# Computational Redesign of a Minibinder Against an Actinomycete Phosphoribosyltransferase Domain

The most distinctive residue of this site is a glutamate: on one helix of the target, it sits between two arginines, so a binder meets both signs of charge within a short stretch. The target is a phosphoribosyltransferase domain-containing protein from an Actinomycetes bacterium, and the binder is a 67-residue minibinder. No binding was measured; structures and outcomes alike were computed by a model.

Target sequence: MILDFLLPAPCVVCGRLPKPLCEDCETRAQISISTIGSIKVFSAGLLEGDLEQVVRSYKDKHRMALEKSLRELLRVSIEAARQLDHFDAFALPPRNPSNYRQRGFSPVERLAKNPALSSLKRVRISASRRLVDQRGLGFQQRKANLNFAFSAQPGSGNILLVDDVMTTGATLQELARCLRSAGYGVSTGCVVANRSASDLRPAKGPEFGGF

Starting binder sequence: NEEKEIEKIAMKRLKLLYRLMPGNVKKEVFGIDGDGELTEEEKKKLEKFYKKFRKDVLEEYKERKKQ

Predicted complex (target, then binder):
């Protein structure tokens, strides 16, 4: 079990074993850094094309083989971020009860069971008010809906933000706000995939707490 | 031996991580300009990066053994 990350996994692009990113496909996945407000966000790909379909299949059809591959992509983005700065702990968006009830699992919580986070403690984030179903909301309405939605207990240290994907950046910005209000330092987030803020699409499911 | 295997794994993961970083990311994370021969300062940054990365992989191993 010491070598769990060496276990075979399907390629996130082509689906072939045994590597989560095979040599034929590695030119399609590159680490990127985006800036949302004052947060640098590392990702292992764009939320489009093959990667978008892989993420969608994982969340909609519970394709557990994809979980290993997506976890490996998240691991890569976290490893890159940890070379830039030191972190004492990490935080995830709080679970959305409607999404969890409907889906039966939290994608971000599963992917965050991750070797690259195993030495970091987790800071728990609470939803401070009822989350509104965001299906059908536009980009600006989603940002307004998240204002002051999260809270954290007081503390200190540098916190790495972790989510499965980023679309508008609103979830990561609200995480940063609530953690900073609680006394933490926050400068960095990690996701599997990032979609351009100008690239809007209708959401089939919720945008935080696991996609 | 176990420690030697961990170092092989760390090197393999480091090579993948570095290969997946385009030049703009290498510059942001390490301050390496990317296209020419590495300066002595850039070589020292990479040495520090490798030592830190190997330490992180060893720490992952230790944390997983506690579970």
């Amino acid at each position: 079990m010491i070598l769990d990350f060496l276990l075979p996994a399907p390629c996130v692009v082509c689906g072939r074993l045994p590597k989560p990113l095979c040599e034929d496909c590695e030119t399609r996945a590159q680490i990127s850094i985006s800036t949302i407000g004052s947060i640098k966000v590392f990702s292992a790909g764009l939320l489009e094309g093959d990667l978008e379909q892989v993420v969608r299949s994982y969340k909609d059809k519970h394709r557990m083989a994809l979980e290993k591959s997506l976890r490996e992509l998240l691991r890569v983005s976290i490893e890159a971020a940890r070379q830039l700065d030191h972190f004492d702990a990490f935080a995830l968006p709080p679970r959305n009860p409607s999404n969890y009830r409907q889906r039966g699992f939290s994608p971000v919580e599963r992917l965050a069971k991750n070797p690259a986070l195993s030495s970091l403690k987790r800071v728990r984030i609470s939803a401070s008010r009822r989350l509104v179903d965001q299906r059908g909301l536009g980009f600006q309405q989603r940002k307004a809906n998240l204002n002051f939605a999260f809270s954290a207990q007081p503390g200190s240290g540098n916190i790495l933000l972790v989510d499965d994907v980023m679309t508008t950046g609103a979830t990561l910005q609200e995480l940063a706000r609530c953690l900073r209000s609680a006394g933490y330092g926050v400068s960095t987030g990690c996701v599997v995939a990032n979609r351009s803020a100008s690239d809007l699409r209708p959401a089939k499911g919720p945008e935080f707490g696991g996609f | 031996n176990e420690e030697k295997e961990i170092e092989k794994i760390a090197m393999k993961r480091l090579k993948l991580l570095y290969r997946l970083m385009p030049g703009n990311v290498k510059k942001e994370v390490f301050g390496i300009d990317g296209d020419g021969e590495l300066t002595e300062e850039e070589k020292k940054k990479l040495e520090k990066f490798y030592k830190k990365f190997r330490k992180d992989v060893l720490e992952e191993y230790k944390e997983r053994k506690k579970q």

The glutamate is E79, and its charged neighbours are R75 and R82. Around them lie the hydrophobic target residues I31, I33, F42, V76 and A80. In the starting model, binder helix 1 placed R13 in a salt bridge with E79, and L17 and L20 against the hydrophobic surface. Helix 2 brought V25, E28 and V29 to the target's strands, while helix 3 ran past Q83, R82 and the loop at S119. Each design below was compared with the parent sequence, meaning the best design up to that point.

## 1. F30L

The substitution F30L was made on binder helix 2, where F30 had packed against target Q83. The design scored far above the parent sequence in the prediction and replaced it. L30 made no steady contact with the target. Elsewhere, binder L16 gained contact with V76, M21 lost A80, and E60 no longer sat near the like-charged E79. Relief of that repulsion may have helped, though the contacts do not fully explain so large a gain.

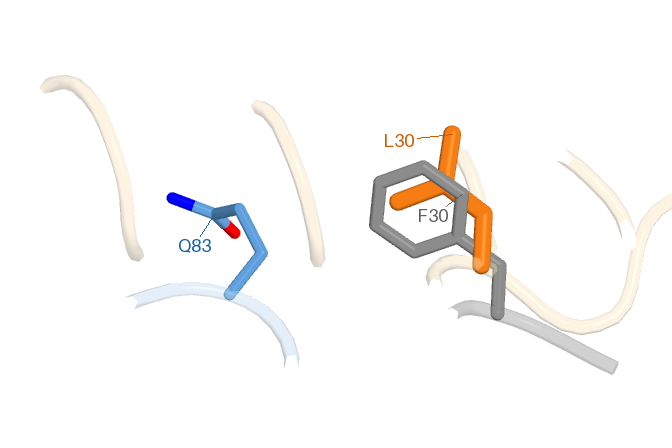
Close-up of F30L near target Q83, with the old side chain in gray, the new one in orange and target residues in blue. These views use one predicted model apiece and draw its polar contacts as dashes; the text counts only contacts that most of the models share.

## 2. P22V and D56N

Two substitutions were combined. P22, in the loop after helix 1, had only grazed target Q30 and I31; D56, on helix 3, had formed a salt bridge with target R82. The design came out far behind in the prediction, and the parent sequence was kept. The model gave no reliable placement, so no new contacts could be read. Neutral asparagine cannot replace the salt bridge, which may have contributed, but the two effects were not separated.

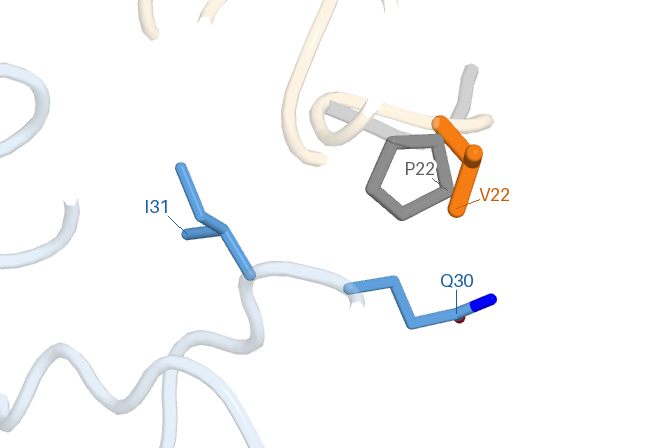
Close-up of P22V beside target Q30 and I31, with the variant laid onto the earlier design's pose.

## 3. E63I

E63, near the end of helix 3, had packed against target S118 and S119, and was replaced by isoleucine. The prediction put this design level with the parent sequence, which was retained. I63 still touched S119 but not S118, and binder L20 gained contact with T27. E63 had no charged partner on the target, which probably explains why losing its charge cost little.

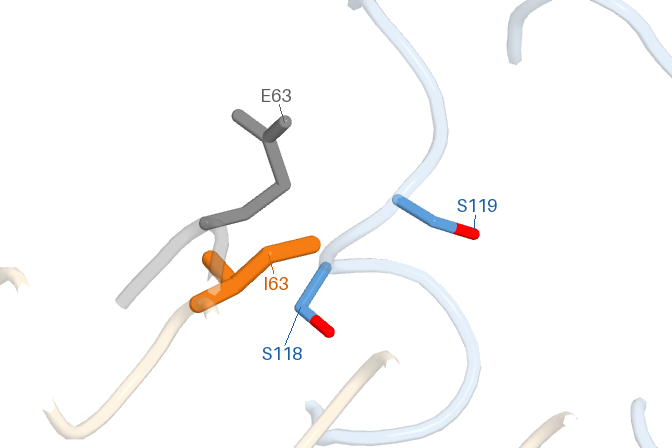
Close-up of E63I beside target S118 and S119.

## 4. L17R and D56E

On helix 1, L17 had packed against target E79 and A80; on helix 3, D56 had paired with R82. Arginine and glutamate took their places. A large predicted loss followed, and the parent sequence stood. With no dependable pose, the new contacts are unknown. Arginine is longer and more polar than leucine, and may have suited the contact with A80 poorly, although D56E could also have contributed.

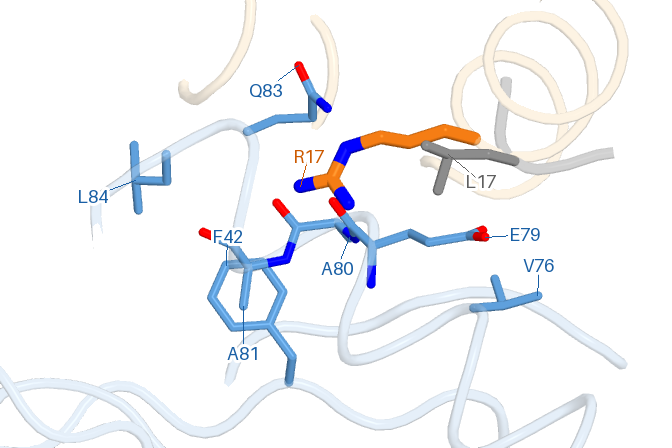
Close-up of L17R near target V76, E79, A80 and Q83, with the variant laid onto the earlier design's pose.

## 5. E28W and E59H

E28, on helix 2, had packed against target I33 and formed a salt bridge with K40. E59, on helix 3, had lightly touched R82 and S119. With tryptophan and histidine in their places, the design scored far below the parent sequence, which was not replaced. The interface was not confidently modelled. Tryptophan's bulk may have been difficult to fit at position 28, but the pair does not show which substitution did the harm.

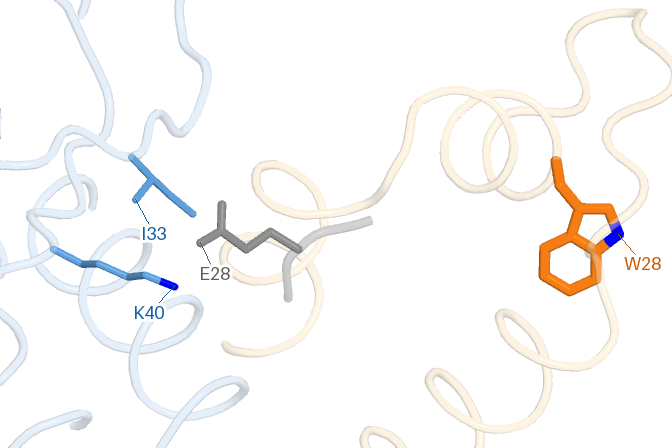
Close-up of E28W beside target I33 and K40, with the variant laid onto the earlier design's pose.

## 6. R19K and L20F

These neighbours lie at the end of helix 1. R19 had formed a salt bridge with target E26, while L20 had packed against A29, I31 and V76 and shared a backbone hydrogen bond with I31. The joint change came out far behind in the prediction, leaving the parent sequence in place. K19 lost the salt bridge and only brushed T27. F20 kept its partners and added L73; M21 gained A80, but L16 lost V76. The larger phenylalanine may have disturbed the neighbouring packing, though R19K was not tested apart from it.

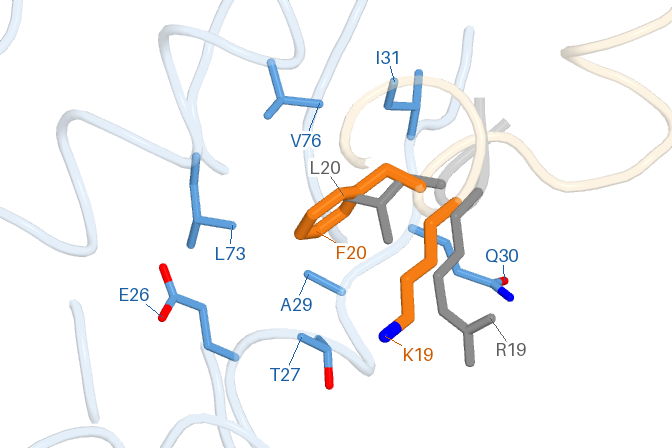
Close-up of R19K and L20F near target E26, T27, I31, L73 and V76.

## 7. V29F and E60D

V29, on helix 2, had packed against target F42 and Q83, and E60, on helix 3, against P115. Their replacement by phenylalanine and aspartate brought a large predicted loss, so the parent sequence carried on. No trustworthy pose emerged from which to read contacts. Phenylalanine is considerably larger than valine and may have been too big for the site, but a contribution from the shorter acid at position 60 remains possible.

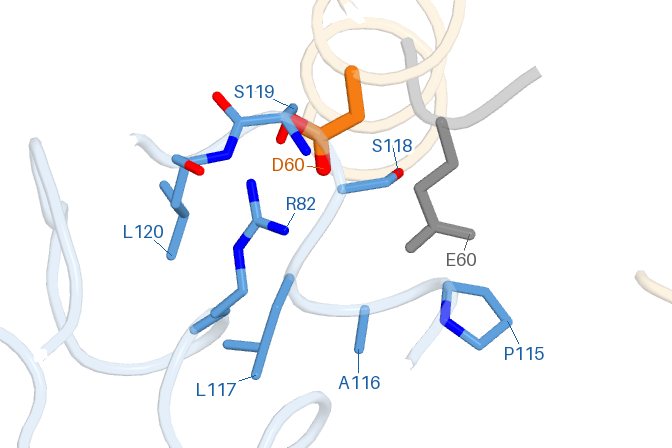
Close-up of E60D near target R82, P115, S118 and S119, with the variant laid onto the earlier design's pose.

## 8. D56A and E60Q

Both substitutions removed a negative charge from helix 3: D56 had held a salt bridge with target R82, and E60 had packed against P115. The design scored far below the parent sequence, which was retained. Its placement was too uncertain to assign contacts. Alanine cannot form the salt bridge with R82, a likely part of the loss, although the share due to E60Q is unknown.

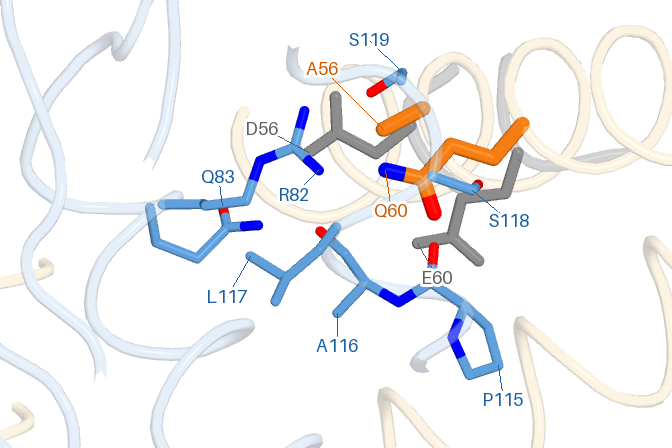
Close-up of D56A and E60Q near target R82, P115 and S118, with the variant laid onto the earlier design's pose.

## 9. R13Y

R13, on helix 1, had formed a salt bridge with target E79 while lying close to the like-charged R75. Tyrosine replaced it as the only change. The design came out far behind in the prediction, and the parent sequence was kept. The model did not settle on a clear interface. Tyrosine lacks the positive charge needed to pair with E79, the likeliest reason for the loss.

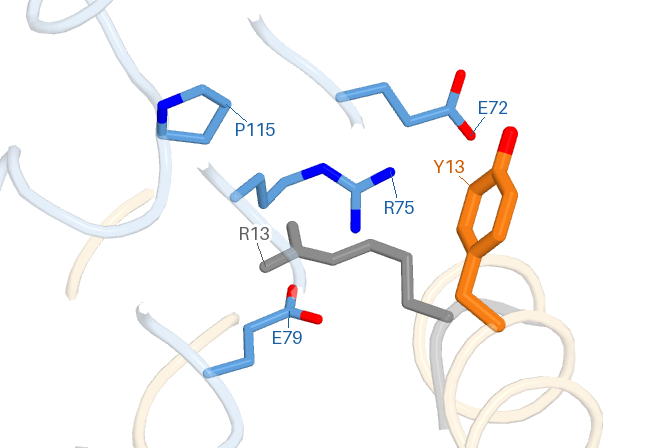
Close-up of R13Y near target E72, R75, E79 and P115, with the variant laid onto the earlier design's pose.

## 10. F53W and E63Y

On helix 3, F53 had packed against target E79, and E63 against S118 and S119. Each received a larger aromatic side chain. The prediction showed a large loss, and the parent sequence remained unchanged. New contacts could not be assigned with confidence. The added bulk may have been poorly accommodated, but the pair does not reveal at which position.

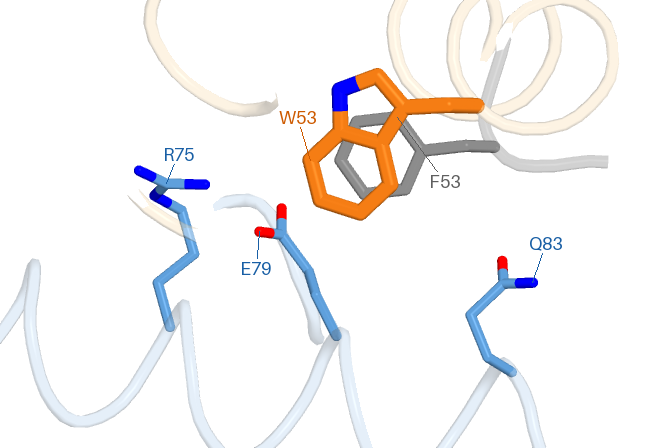
Close-up of F53W near target R75, E79 and Q83.

## 11. K4E and E63A

K4, on helix 1, had made no steady contact with the target, whereas E63 had packed against S118 and S119. They became glutamate and alanine. This design scored above the parent sequence and took its place. E4 also made no steady contact, while A63 kept only S119. A small side chain may have sufficed beside the serines, but the gain cannot be divided between the two substitutions.

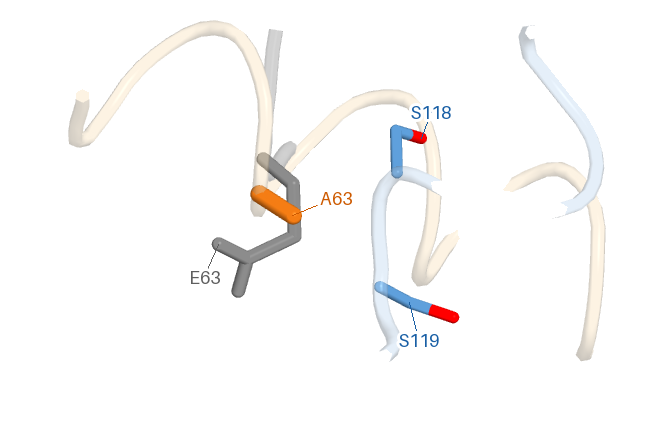
Close-up of E63A beside target S118 and S119.

## 12. L17Y and D56M

L17 had packed against target E79 and A80, and D56 had both packed against R82 and formed a salt bridge with it. After the change to tyrosine and methionine, a large predicted loss was recorded, and the parent sequence held. No interface could be assigned reliably. Methionine has no charge with which to pair with R82, a probable contribution, though the larger, more polar tyrosine may also have done harm.

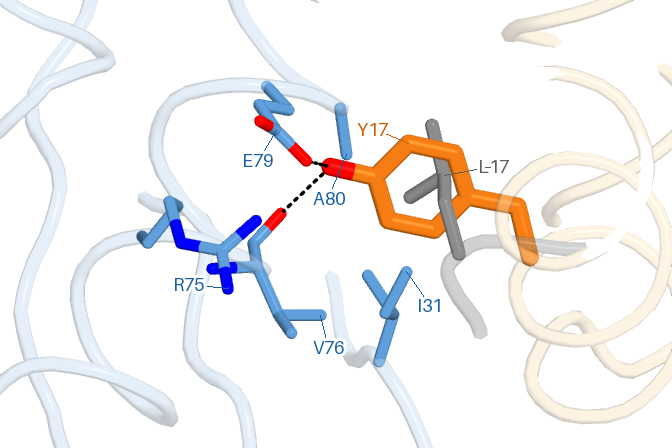
Close-up of L17Y near target I31, V76, E79 and A80.

## 13. F49A and F53M

Two phenylalanines on helix 3 were replaced: F49 had packed against target Q83, and F53 against E79. The design came out ahead in the prediction and became the new parent sequence. The backbone of A49 now formed a hydrogen bond to Q83, and M53 still packed against E79. R13 gained packing on E79. The salt bridge to R82 passed from E60 to E59, while A63 lost S119 and R64 lost S118. Less aromatic bulk may have allowed a closer fit, but the two changes were not tested apart.

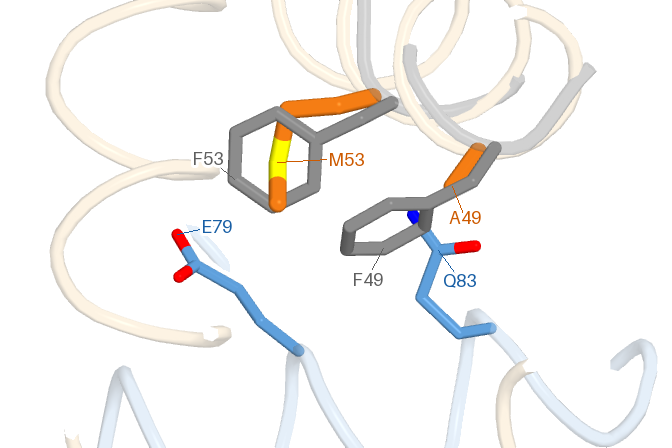
Close-up of F49A and F53M near target Q83 and E79, with the old binder laid onto the new pose.

## 14. E28Q and A49S

E28 had packed against target I33 and paired with K40, and the backbone of A49 had formed a hydrogen bond to Q83. Glutamine and serine were introduced together. No meaningful difference was predicted, and the parent sequence was kept. Q28 still touched I33 but lost the salt bridge, while S49 kept the backbone bond and added another hydrogen bond to Q83. That extra bond may have offset the lost charge pair.

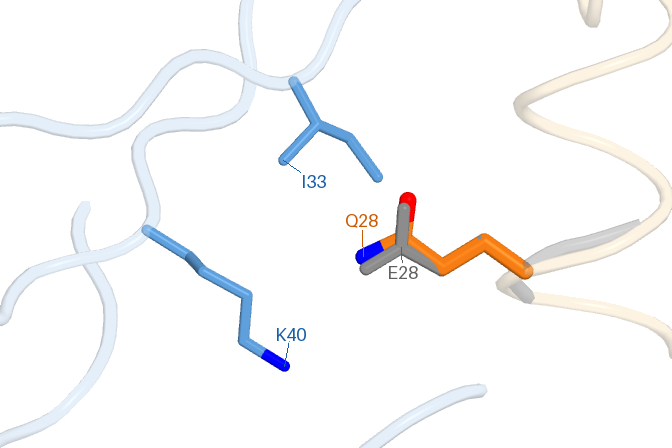
Close-up of E28Q beside target I33 and K40.

## 15. E60I

E60, on helix 3, had packed against target P115, and isoleucine was substituted there alone. The design scored far below the parent sequence, which stayed in place. I60 still packed against P115, but the whole pose shifted and R13 lost its packing on E79. The local contact does not explain the loss; removing a charge from this part of the helix may have favored the shift.

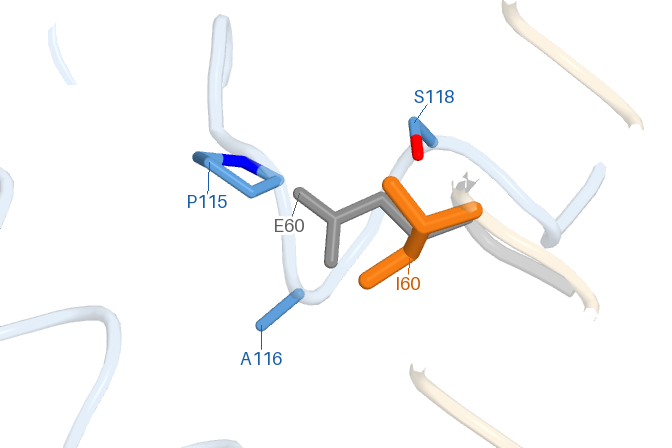
Close-up of E60I near target P115, A116 and S118.

## 16. V29F and A63S

V29 had packed against target F42 and Q83, while A63 had only grazed S118 and S119. The substitutions to phenylalanine and serine led to a large predicted loss, and the parent sequence was not replaced. F29 kept Q83 and gained A80 and L84, but lost F42. S63 formed hydrogen bonds to S118 and packed against S119; L17 gained I31, and E28 lost I33. The larger side chain at position 29 may have displaced its surroundings, despite the added contacts.

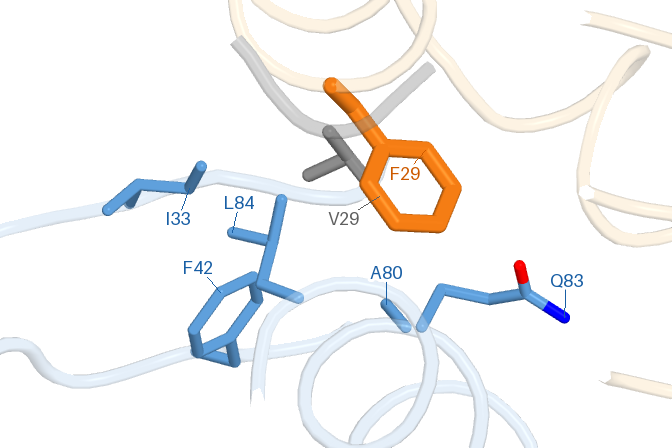
Close-up of V29F near target I33, F42, A80, Q83 and L84.

## 17. L46V and E59Q

On helix 3, L46 had packed against target F5, and E59 had formed a salt bridge with R82. Valine and glutamine replaced them. The prediction was essentially unchanged, so the parent sequence was retained. V46 made no steady contact, and Q59 only grazed S119. D56 had also paired with R82 in the parent sequence, which may explain why losing the charge at position 59 mattered little.

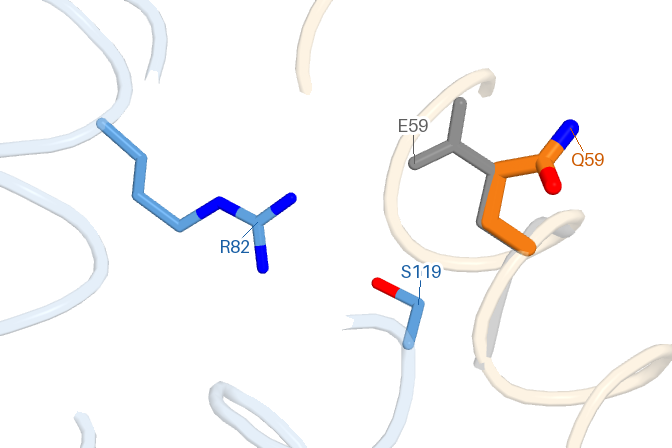
Close-up of E59Q near target R82 and S119.

## The best design

The overall best was the design that introduced F49A and F53M, which also carried F30L, K4E and E63A. It scored far above the starting binder in the prediction, with a confidently modelled interface.

Final binder sequence: NEEEEIEKIAMKRLKLLYRLMPGNVKKEVLGIDGDGELTEEEKKKLEKAYKKMRKDVLEEYKARKKQ

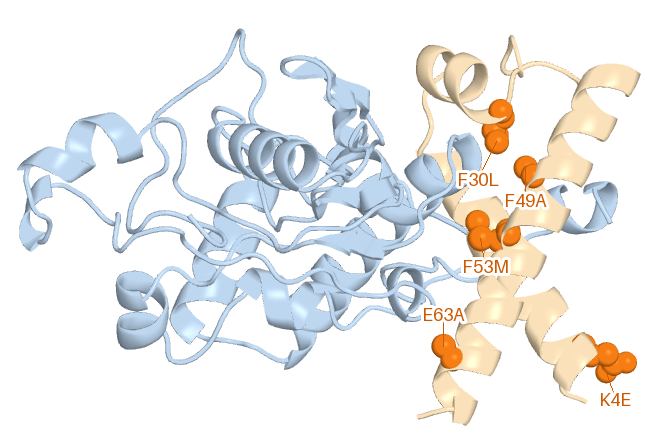
The whole final complex, with the target in pale blue, the binder in pale orange and the side chains that differ from the start as orange spheres.

## What this target favors in a binder

The predictions favor a positive charge at binder position 13, facing target E79; the lone substitution R13Y gave a large loss. They also favor an aspartate at position 56, facing R82. All four replacements there fared far worse, even glutamate, but each came with a second change. E60 is best kept: isoleucine alone was costly, and aspartate and glutamine failed in pairs.

Against the hydrophobic surface, leucine is favored at positions 17 and 20 and valine at 29. Larger or more polar side chains at 17, and phenylalanine at 20 or 29, accompanied large losses, always alongside another substitution. V25 also packs here, against I31 and I33, but was never varied.

Aromatic bulk is generally best avoided. Leucine was strongly favored over phenylalanine at position 30, and alanine and methionine together over the phenylalanines at 49 and 53. Position 63 tolerated isoleucine and did well with alanine, although K4E accompanied the latter. Positions 28 and 59 appear more forgiving: each accepted glutamine in a paired design, but tryptophan at 28 and histidine at 59 failed together.